# Fitting a minibinder to the helices of TerB

A helical protein surface poses an awkward chemical problem. Greasy side chains sit beside charged ones, so a binder has to cover the first kind without stranding the second away from water. Here the surface belongs to the tellurite resistance protein TerB from Methyloligella, possibly a single domain of it, and the binder has 78 residues.

Target: MRSTEIEMTDTAFTLGSEWILKTMVAMAKADGDLDRDEVDLIQRLYRDHAKEDVETDEIERIAEDDIRSDFYASLAQAGKRLDEHSKEEIVRCAYLVLLADGEIAGAERKTLQEIAAALKIPEIHFGAILEDLSIWMAAQRAAGKAAI

Starting binder: SESERLIRQYLALIRFLLEGGGSVDVDSIYASIVRPGGVDPEAFIAAVKRVIEKYRDSPQAPEAERFLREFEERVRAQ

Predicted complex (target, then binder):
């Protein structure tokens, strides 16, 4: 019997989609200004997850929001209401945005670790997410496809 | 198979930490690996050695080798 894919309530699904988007924008902004390639990637990843489009204006508005000292606190509060799948998607999407830069700085990796910590993801589970993505990317390259 | 999967997950974490330019905490990894029902420390060490070859000529090599050396010492001390 297939594991029940519990469709989250509209509220829970919207919360997950919201934080996937916010976290991707925060990751892309960490290196400076958003460029068109990053906006395009965020839109594609968001559509793959939410099955809805997100406008460039919305992404830019999120990037302009001041995520000073309260981003991680807000993420941690959201995490209390998010299911495990949504938490995994947040980390997965953030990492894909990180990898799109090509050369990854240590500060960006620490940001991803802090995101996972704010969501209370155990280290072994974070390792599992990283492994799954590495396997997926290797498969894309072996097939002659661009991973991102 | 389950043990091999856990090893791969820890190796993915270790690689991520090394690429971030930080230290890999030997005590934390040891506590997670060496426990009842945990991963065989010798199998883990063998896997780390294979991963370290990828870093042989990289800026991460000194930290990777430090982690391996200290982890092996911790295993032998028990």
């Amino acid at each position: 019997m297939r594991s029940t894919e519990i469709e989250m309530t509209d509220t829970a699904f919207t919360l997950g989609s919201e934080w996937i988007l916010k976290t991707m924008v925060a990751m892309a902004k960490a290196d400076g200004d958003l460029d068109r390639d990053e906006v395009d990637l965020i839109q594609r990843l968001y559509r793959d997850h939410a099955k809805e489009d997100v406008e460039t204006d919305e992404i830019e508005r999120i990037a302009e929001d001041d995520i000073r000292s309260d981003f991680y606190a807000s993420l941690a509060q959201a995490g209390k209401r998010l299911d495990e799948h949504s938490k995994e998607e947040i980390v997965r999407c953030a990492y894909l945005v990180l990898l799109a830069d090509g050369e990854i700085a240590g500060a960006e990796r620490k940001t991803l670790q802090e995101i996972a910590a704010a969501l209370k993801i155990p280290e072994i589970h974070f390792g599992a997410i990283l492994e799954d993505l590495s396997i997926w990317m290797a498969a894309q390259r072996a097939a002659g496809k661009a991973a991102i | 198979s389950e043990s091999e999967r856990l090893i791969r997950q820890y190796l993915a974490l270790i690689r991520f930490l090394l690429e971030g330019g930080g230290s890999v905490d030997v005590d934390s990894i040891y506590a997670s690996i060496v426990r009842p029902g945990g991963v065989d420390p010798e199998a883990f060490i063998a896997a780390v050695k294979r991963v370290i070859e990828k870093y042989r000529d990289s800026p991460q090599a000194p930290e990777a080798e430090r982690f391996l050396r200290e982890f092996e010492e911790r295993v032998r001390a028990q």

Every structure and binding effect below is a model's informed guess, with nothing measured. Each round alters the reference, meaning the best binder so far, and changes carry forward only when they improve on it.

## The binder's first two helices

Round 1. Consider p.Leu6Lys, p.Tyr10Leu and p.Ile33Ala together: does binding drop?

Prediction: No, it climbs sharply, and this becomes the reference. The starting binder has no reliable placement on TerB. Now Lys6 and Leu10, on helix 1, both rest against the target's Ile124, while Ala33 on helix 2 makes no lasting contact. Leucine and lysine's hydrocarbon stem plausibly suit that greasy partner, but the credit cannot be divided among the changes.

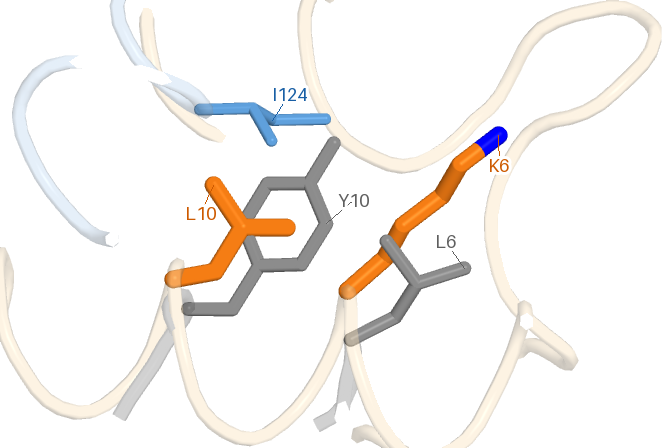
p.Tyr10Leu and p.Leu6Lys beside Ile124, with old side chains gray, new ones orange and target residues blue. Throughout, dashed lines are the polar contacts of just the one model drawn; only those that persist from model to model count as bonds in the text.

Round 2. Should p.Ile29His count as a downgrade?

Prediction: Yes, a large one. Ile29, on helix 2, only grazes the target's Glu123, yet with histidine the model cannot place the binder confidently. Perhaps a polar ring disrupts the binder's own packing.

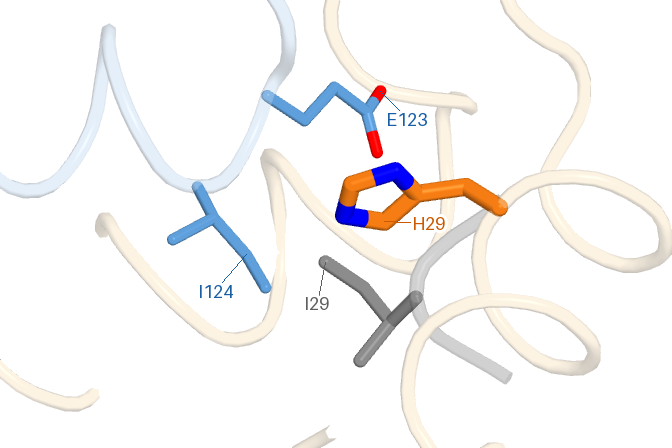
p.Ile29His laid onto the earlier pose, near target Glu123 and Ile124.

Round 3. Is it fair to say that p.Ser32Gln outperforms the reference?

Prediction: No, it underperforms. Ser32, on helix 2, hydrogen-bonds to the target's Glu123, whereas glutamine merely leans on it. The short hydroxyl seems better placed to meet the carboxylate.

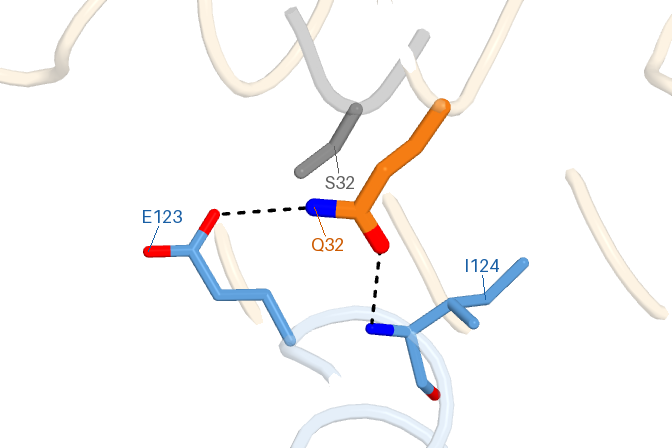
p.Ser32Gln with target Glu123 and Ile124.

## Along helix 1

Round 4. If the reference acquires p.Arg8Leu, which way does binding move?

Prediction: Probably nowhere. Arg8 forms a salt bridge with the target's Glu131, which leucine hardly reaches. The pair may be worth little because water competes for exposed charges. Arg8 stays.

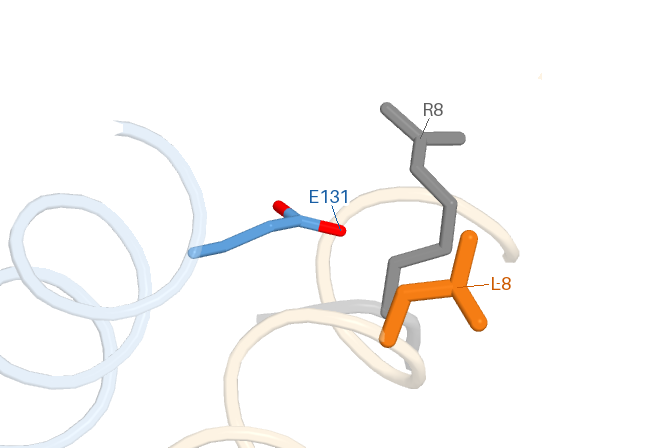
p.Arg8Leu with target Glu131.

Round 5. Suppose we swap in p.Leu13Phe. Is that an upgrade?

Prediction: No, a downgrade. Both side chains touch the target's Glu123 and Phe126, but contacts elsewhere shift. The binder's Glu19 gains target Arg109, while its Lys6 loses Ile124, its Ala12 loses Glu131, and its Phe16 loses a backbone hydrogen bond with Arg109. The bulkier ring probably nudges the helix out of position.

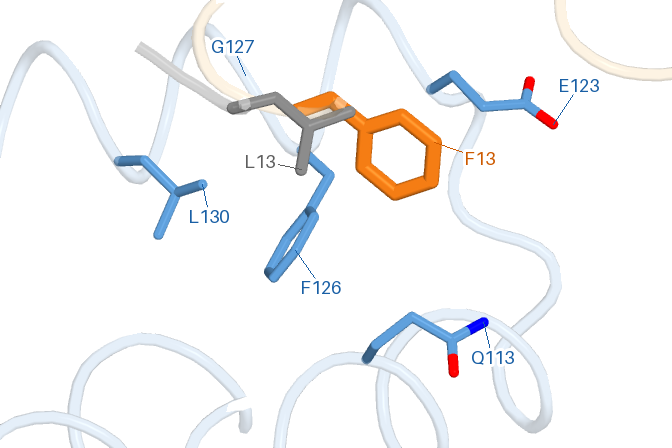
p.Leu13Phe among target Gln113, Glu123, Phe126, Gly127 and Leu130.

## Behind the contact surface

Round 6. Does p.Lys54Glu enhance binding?

Prediction: Yes, it does, and the change is kept. Position 54, on helix 3, has no steady contact with TerB before or after. The charge reversal might help the binder's fold, but the contacts offer no explanation.

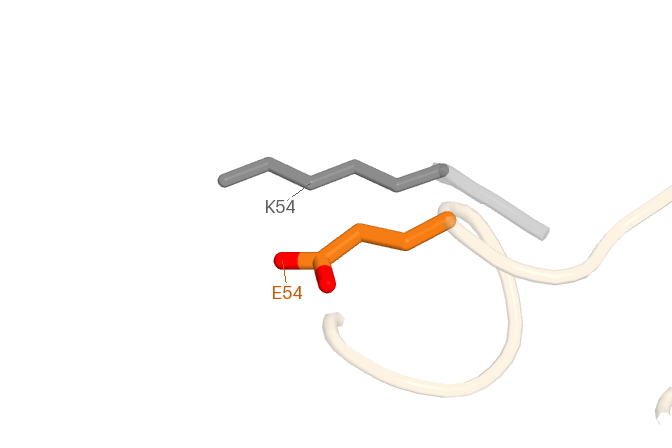
p.Lys54Glu, with no target residue close enough to draw.

Round 7. Judge p.Ile14Val: does binding fall?

Prediction: No, it rises, and Val14 joins the reference. Neither side chain at this helix 1 position engages TerB. However, the binder's Ala12 now meets target Gly127, and its loop residue Ser23 gains a backbone hydrogen bond with target Lys110. Trimming a methyl group may let the binder settle closer.

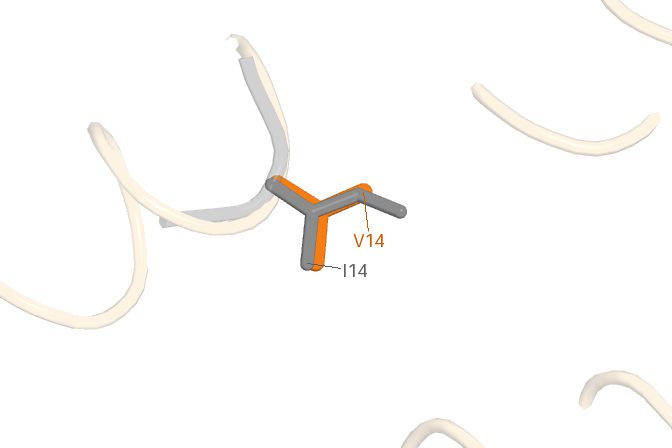
p.Ile14Val, with no target residue near enough to show.

## Helix 1, the loop and helix 2

Round 8. Is combining p.Phe16Ile, p.Ser23Gly and p.Ser32Asn a downgrade?

Prediction: Yes, a severe one, leaving no convincing complex. In the reference, Phe16 on helix 1 nestles among the target's Tyr95, Arg109, Leu112 and Leu130, while Ser23 and Ser32 hydrogen-bond to target Lys110 and Glu123. Losing the ring could be costly, but no single change can be blamed.

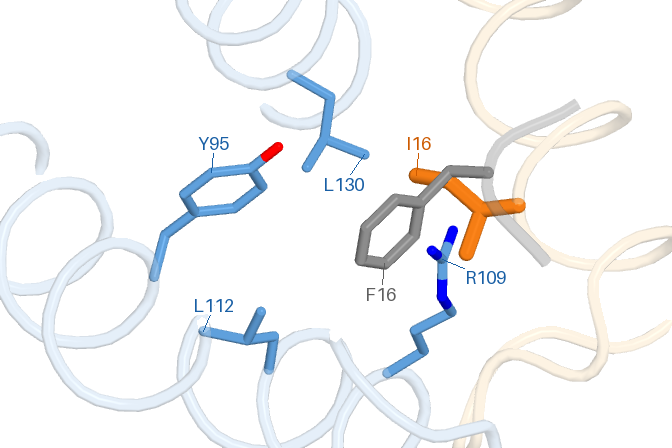
p.Phe16Ile laid onto the earlier pose, among target Tyr95, Arg109, Leu112 and Leu130.

Round 9. Do p.Leu17Val, p.Glu19Asp and p.Ser32Phe together beat the reference?

Prediction: No, they fall far short. On helix 1, valine scarcely reaches the target's Gln113, where Leu17 rested, although Asp19 sits closer against target Arg109. Phe32 gives up the hydrogen bond to target Glu123 and lies on Ile124. The binder's Phe16 gains contacts while Lys6, Ala12 and Leu13 lose some, suggesting that the whole helix shifts.

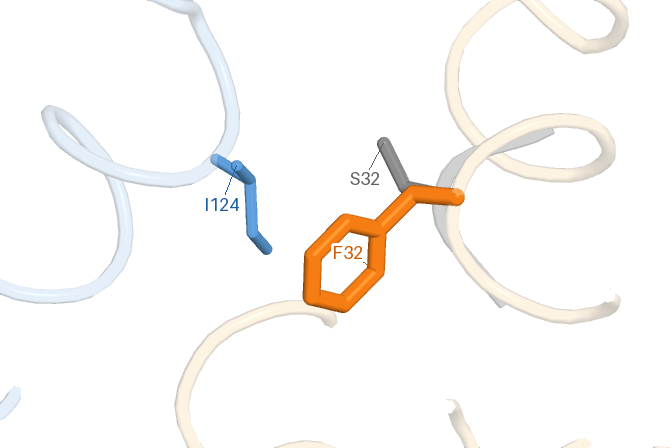
p.Ser32Phe beside target Ile124, with the old binder laid onto the new pose.

Round 10. With p.Ala12Glu, where does binding go?

Prediction: Most likely it stays flat. Alanine sits against the target's Gly127, while glutamate reaches Leu130 and Glu131 instead. The binder's Gln9 picks up Gly127 and a hydrogen bond to Glu131. Those gains may be offset by bringing like charges together. Ala12 stays.

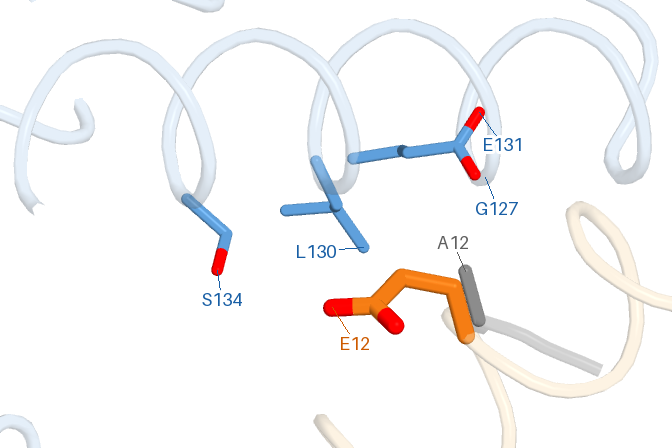
p.Ala12Glu with target Gly127, Leu130, Glu131 and Ser134.

Round 11. Would swapping in p.Lys6Tyr, p.Ala12Asn and p.Ser28Gln be an upgrade?

Prediction: No, a steep downgrade. Tyr6 and Asn12 keep their respective target partners, Ile124 and Gly127. On helix 2, Gln28 preserves serine's hydrogen bond to target Glu123 and adds one to Gln113. The binder's Gln9 and Phe16 gain contacts too, so the contacts do not account for the decline.

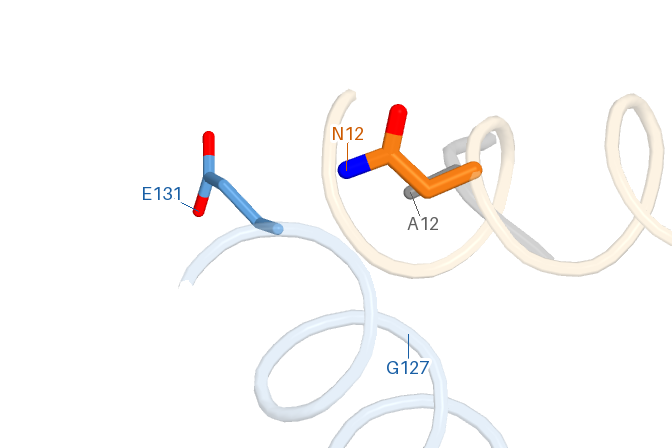
p.Ala12Asn with target Gly127 and Glu131.

## The face toward Arg109, Gln113 and Ile124 of TerB

Round 12. Does p.Phe16Met strengthen binding?

Prediction: No, it weakens it. Methionine keeps the target's Tyr95, Arg109 and Leu130 and the backbone hydrogen bond, but trades Leu112 for Phe126. The binder's Leu13 gains target Leu130, while Ser23 loses its bond with target Lys110. A flexible chain probably fills this hollow less well than a flat ring.

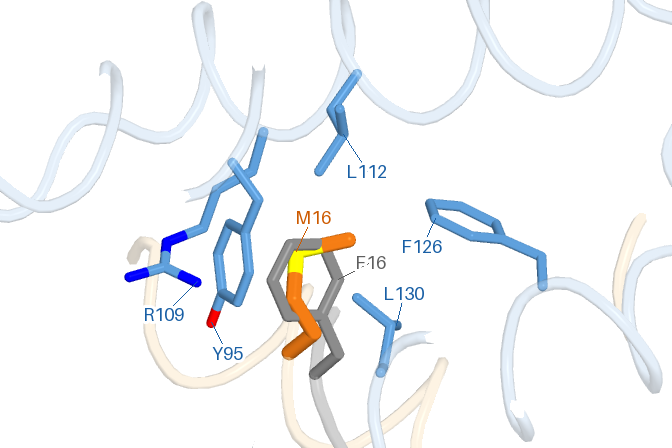
p.Phe16Met among target Tyr95, Arg109, Leu112, Phe126 and Leu130.

Round 13. Take p.Leu17Ala: does binding drop?

Prediction: Yes, drastically, and the model finds no dependable arrangement. Leu17 lies against the target's Gln113, which a lone methyl group is probably too short to reach. Even a polar residue offers carbon to pack against.

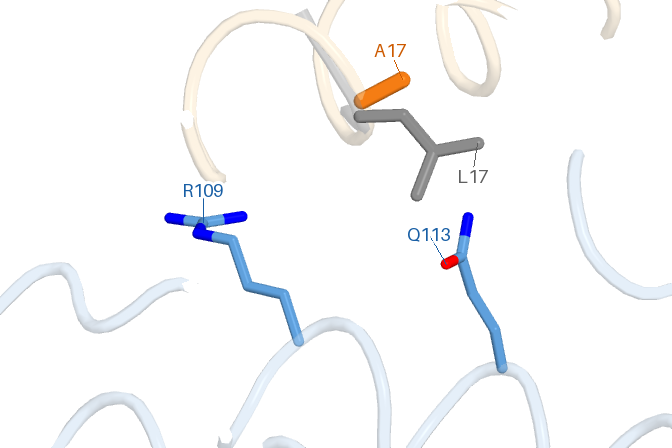
p.Leu17Ala with target Arg109 and Gln113.

Round 14. Should p.Arg8Asp, p.Leu13Asn and p.Phe16Tyr together be considered a step down?

Prediction: Yes, a long step, with the binder's placement now uncertain. Aspartate replaces the salt bridge to target Glu131 with a like charge, asparagine puts a polar group where leucine met target Phe126, and tyrosine adds a hydroxyl to the ring beside target Leu112 and Leu130. Any of these could contribute.

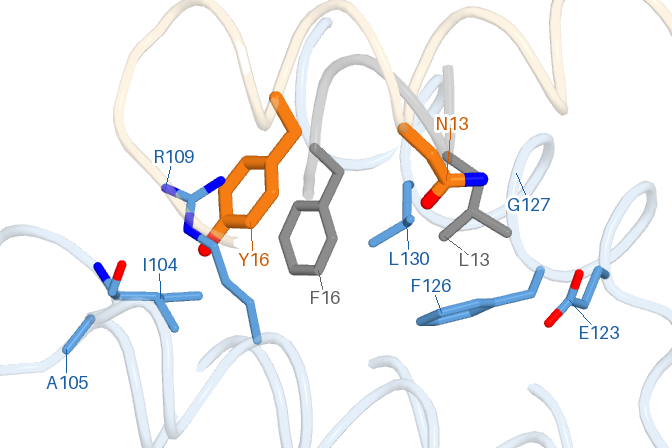
p.Phe16Tyr and p.Leu13Asn laid onto the earlier pose, near target residues including Arg109, Glu123, Phe126 and Leu130.

Round 15. Can we say that p.Leu10Lys outperforms the reference?

Prediction: No, it does far worse and yields no trustworthy complex. Leu10 covers the target's Ile124, and lysine would presumably push a charge into that greasy contact.

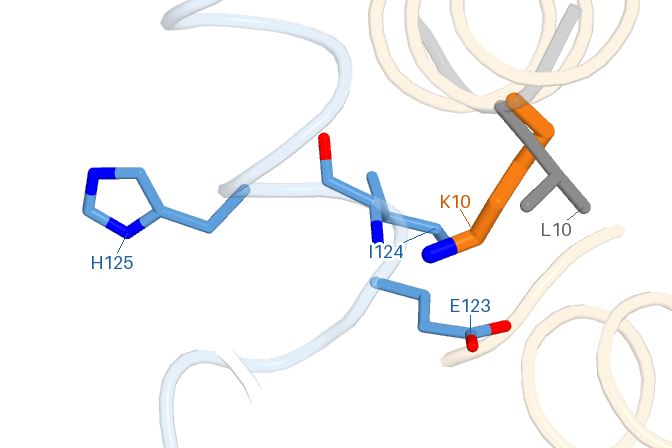
p.Leu10Lys laid onto the earlier pose, near target Glu123, Ile124 and His125.

Round 16. If the reference takes on p.Lys6Glu, which way does binding head?

Prediction: Downward, most likely. Glutamate still touches the target's Ile124, and the binder's Leu13 gains target Leu130. The contacts leave the loss unexplained, though added negative charge may be unwelcome at a site containing Glu123 and Glu131.

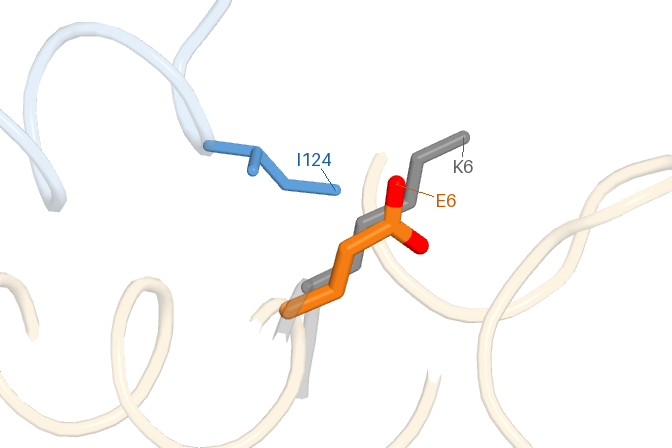
p.Lys6Glu with target Ile124.

Round 17. Suppose p.Gln9Asn, p.Phe16Leu and p.Ser32Pro go in together. Is that an improvement?

Prediction: No, a major setback, with no well-defined placement. Asparagine shortens the helix 1 side chain that touches target Ala128, and leucine removes the ring beside target Tyr95. Proline cannot donate a hydrogen bond to target Glu123 and may kink helix 2. Their separate costs are unknown.

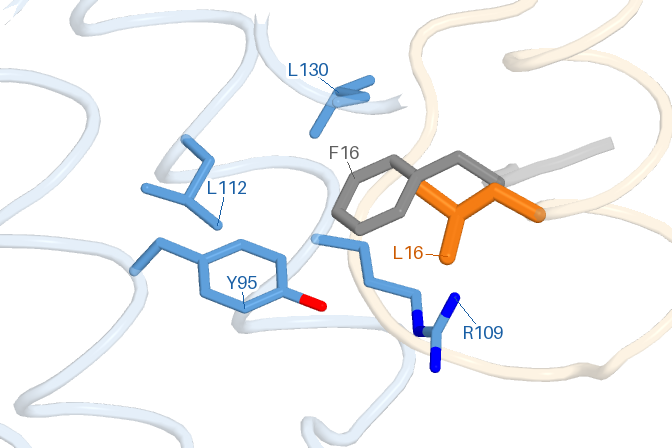
p.Phe16Leu laid onto the earlier pose, among target Tyr95, Arg109, Leu112 and Leu130.

Round 18. Does p.Leu17Phe enhance binding?

Prediction: No, it reduces it. The ring keeps the target's Gln113 and also reaches Arg109, but the binder's Ser23 loses its bond with target Lys110. Taken with the alanine and valine variants, this suggests a space sized for leucine.

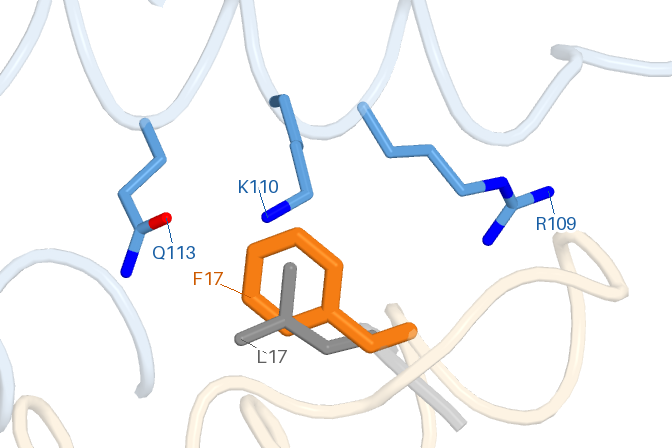
p.Leu17Phe with target Arg109, Lys110 and Gln113.

Round 19. Weigh p.Leu10Val, p.Glu19Gln and p.Gly37Glu together: does binding decline?

Prediction: Yes, steeply. Val10 only brushes the target's Ile124, and Glu37, in a loop, loses glycine's faint contact with it. Gln19 settles against target Arg109. The binder's Ala33 gains Ile124 and Phe16 gains target Phe126, but Lys6 and Ala12 lose their partners and Phe16 its backbone hydrogen bond. A looser grip on Ile124 is one possible cause.

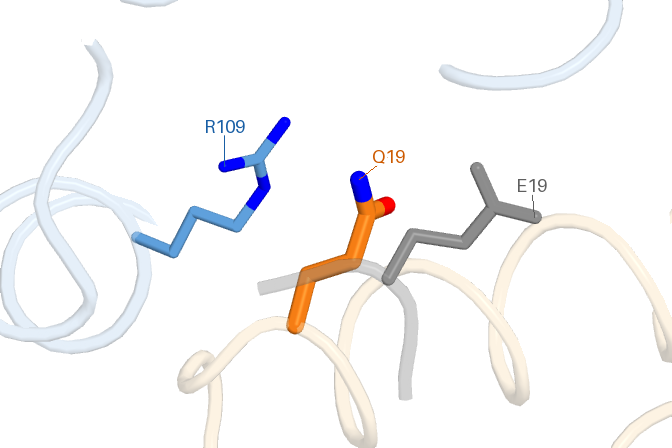
p.Glu19Gln with target Arg109.

## What TerB asks of a binder

The best design is the reference from round 7, carrying p.Leu6Lys, p.Tyr10Leu, p.Ile14Val, p.Ile33Ala and p.Lys54Glu. Its interface is confidently modelled, and its predicted binding is far better than the starting binder's.

Final binder: SESERKIRQLLALVRFLLEGGGSVDVDSIYASAVRPGGVDPEAFIAAVKRVIEEYRDSPQAPEAERFLREFEERVRAQ

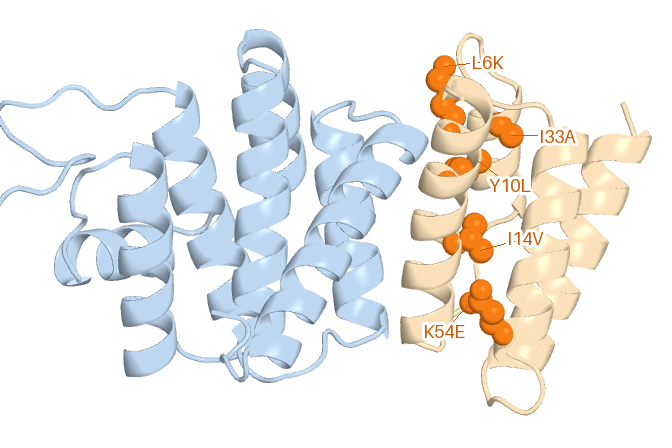
The whole final complex, target pale blue and binder pale orange, with side chains that differ from the start as orange spheres.

The predictions favor closely fitted hydrophobic side chains along binder helix 1: Leu10 on the target's Ile124, Leu13 on Glu123 and Phe126, Leu17 on Gln113, and the Phe16 ring among Tyr95, Arg109, Leu112 and Leu130. Around them, they favor lysine over glutamate at binder position 6 and a small hydrogen-bond donor, Ser32, facing target Glu123. The binder's Ser28 and Ser23 supply further modelled hydrogen bonds, though neither is tested alone. Away from direct contact, Val14 and Glu54 are preferred, while positions 8 and 12 each tolerate a substitution.

The predictions argue against charge at binder position 10, aromatic bulk at 13 or 17, alanine at 17, methionine in place of the ring at 16, and histidine at 29. On this surface, an added contact appears to be worth little if it unseats the ones already there.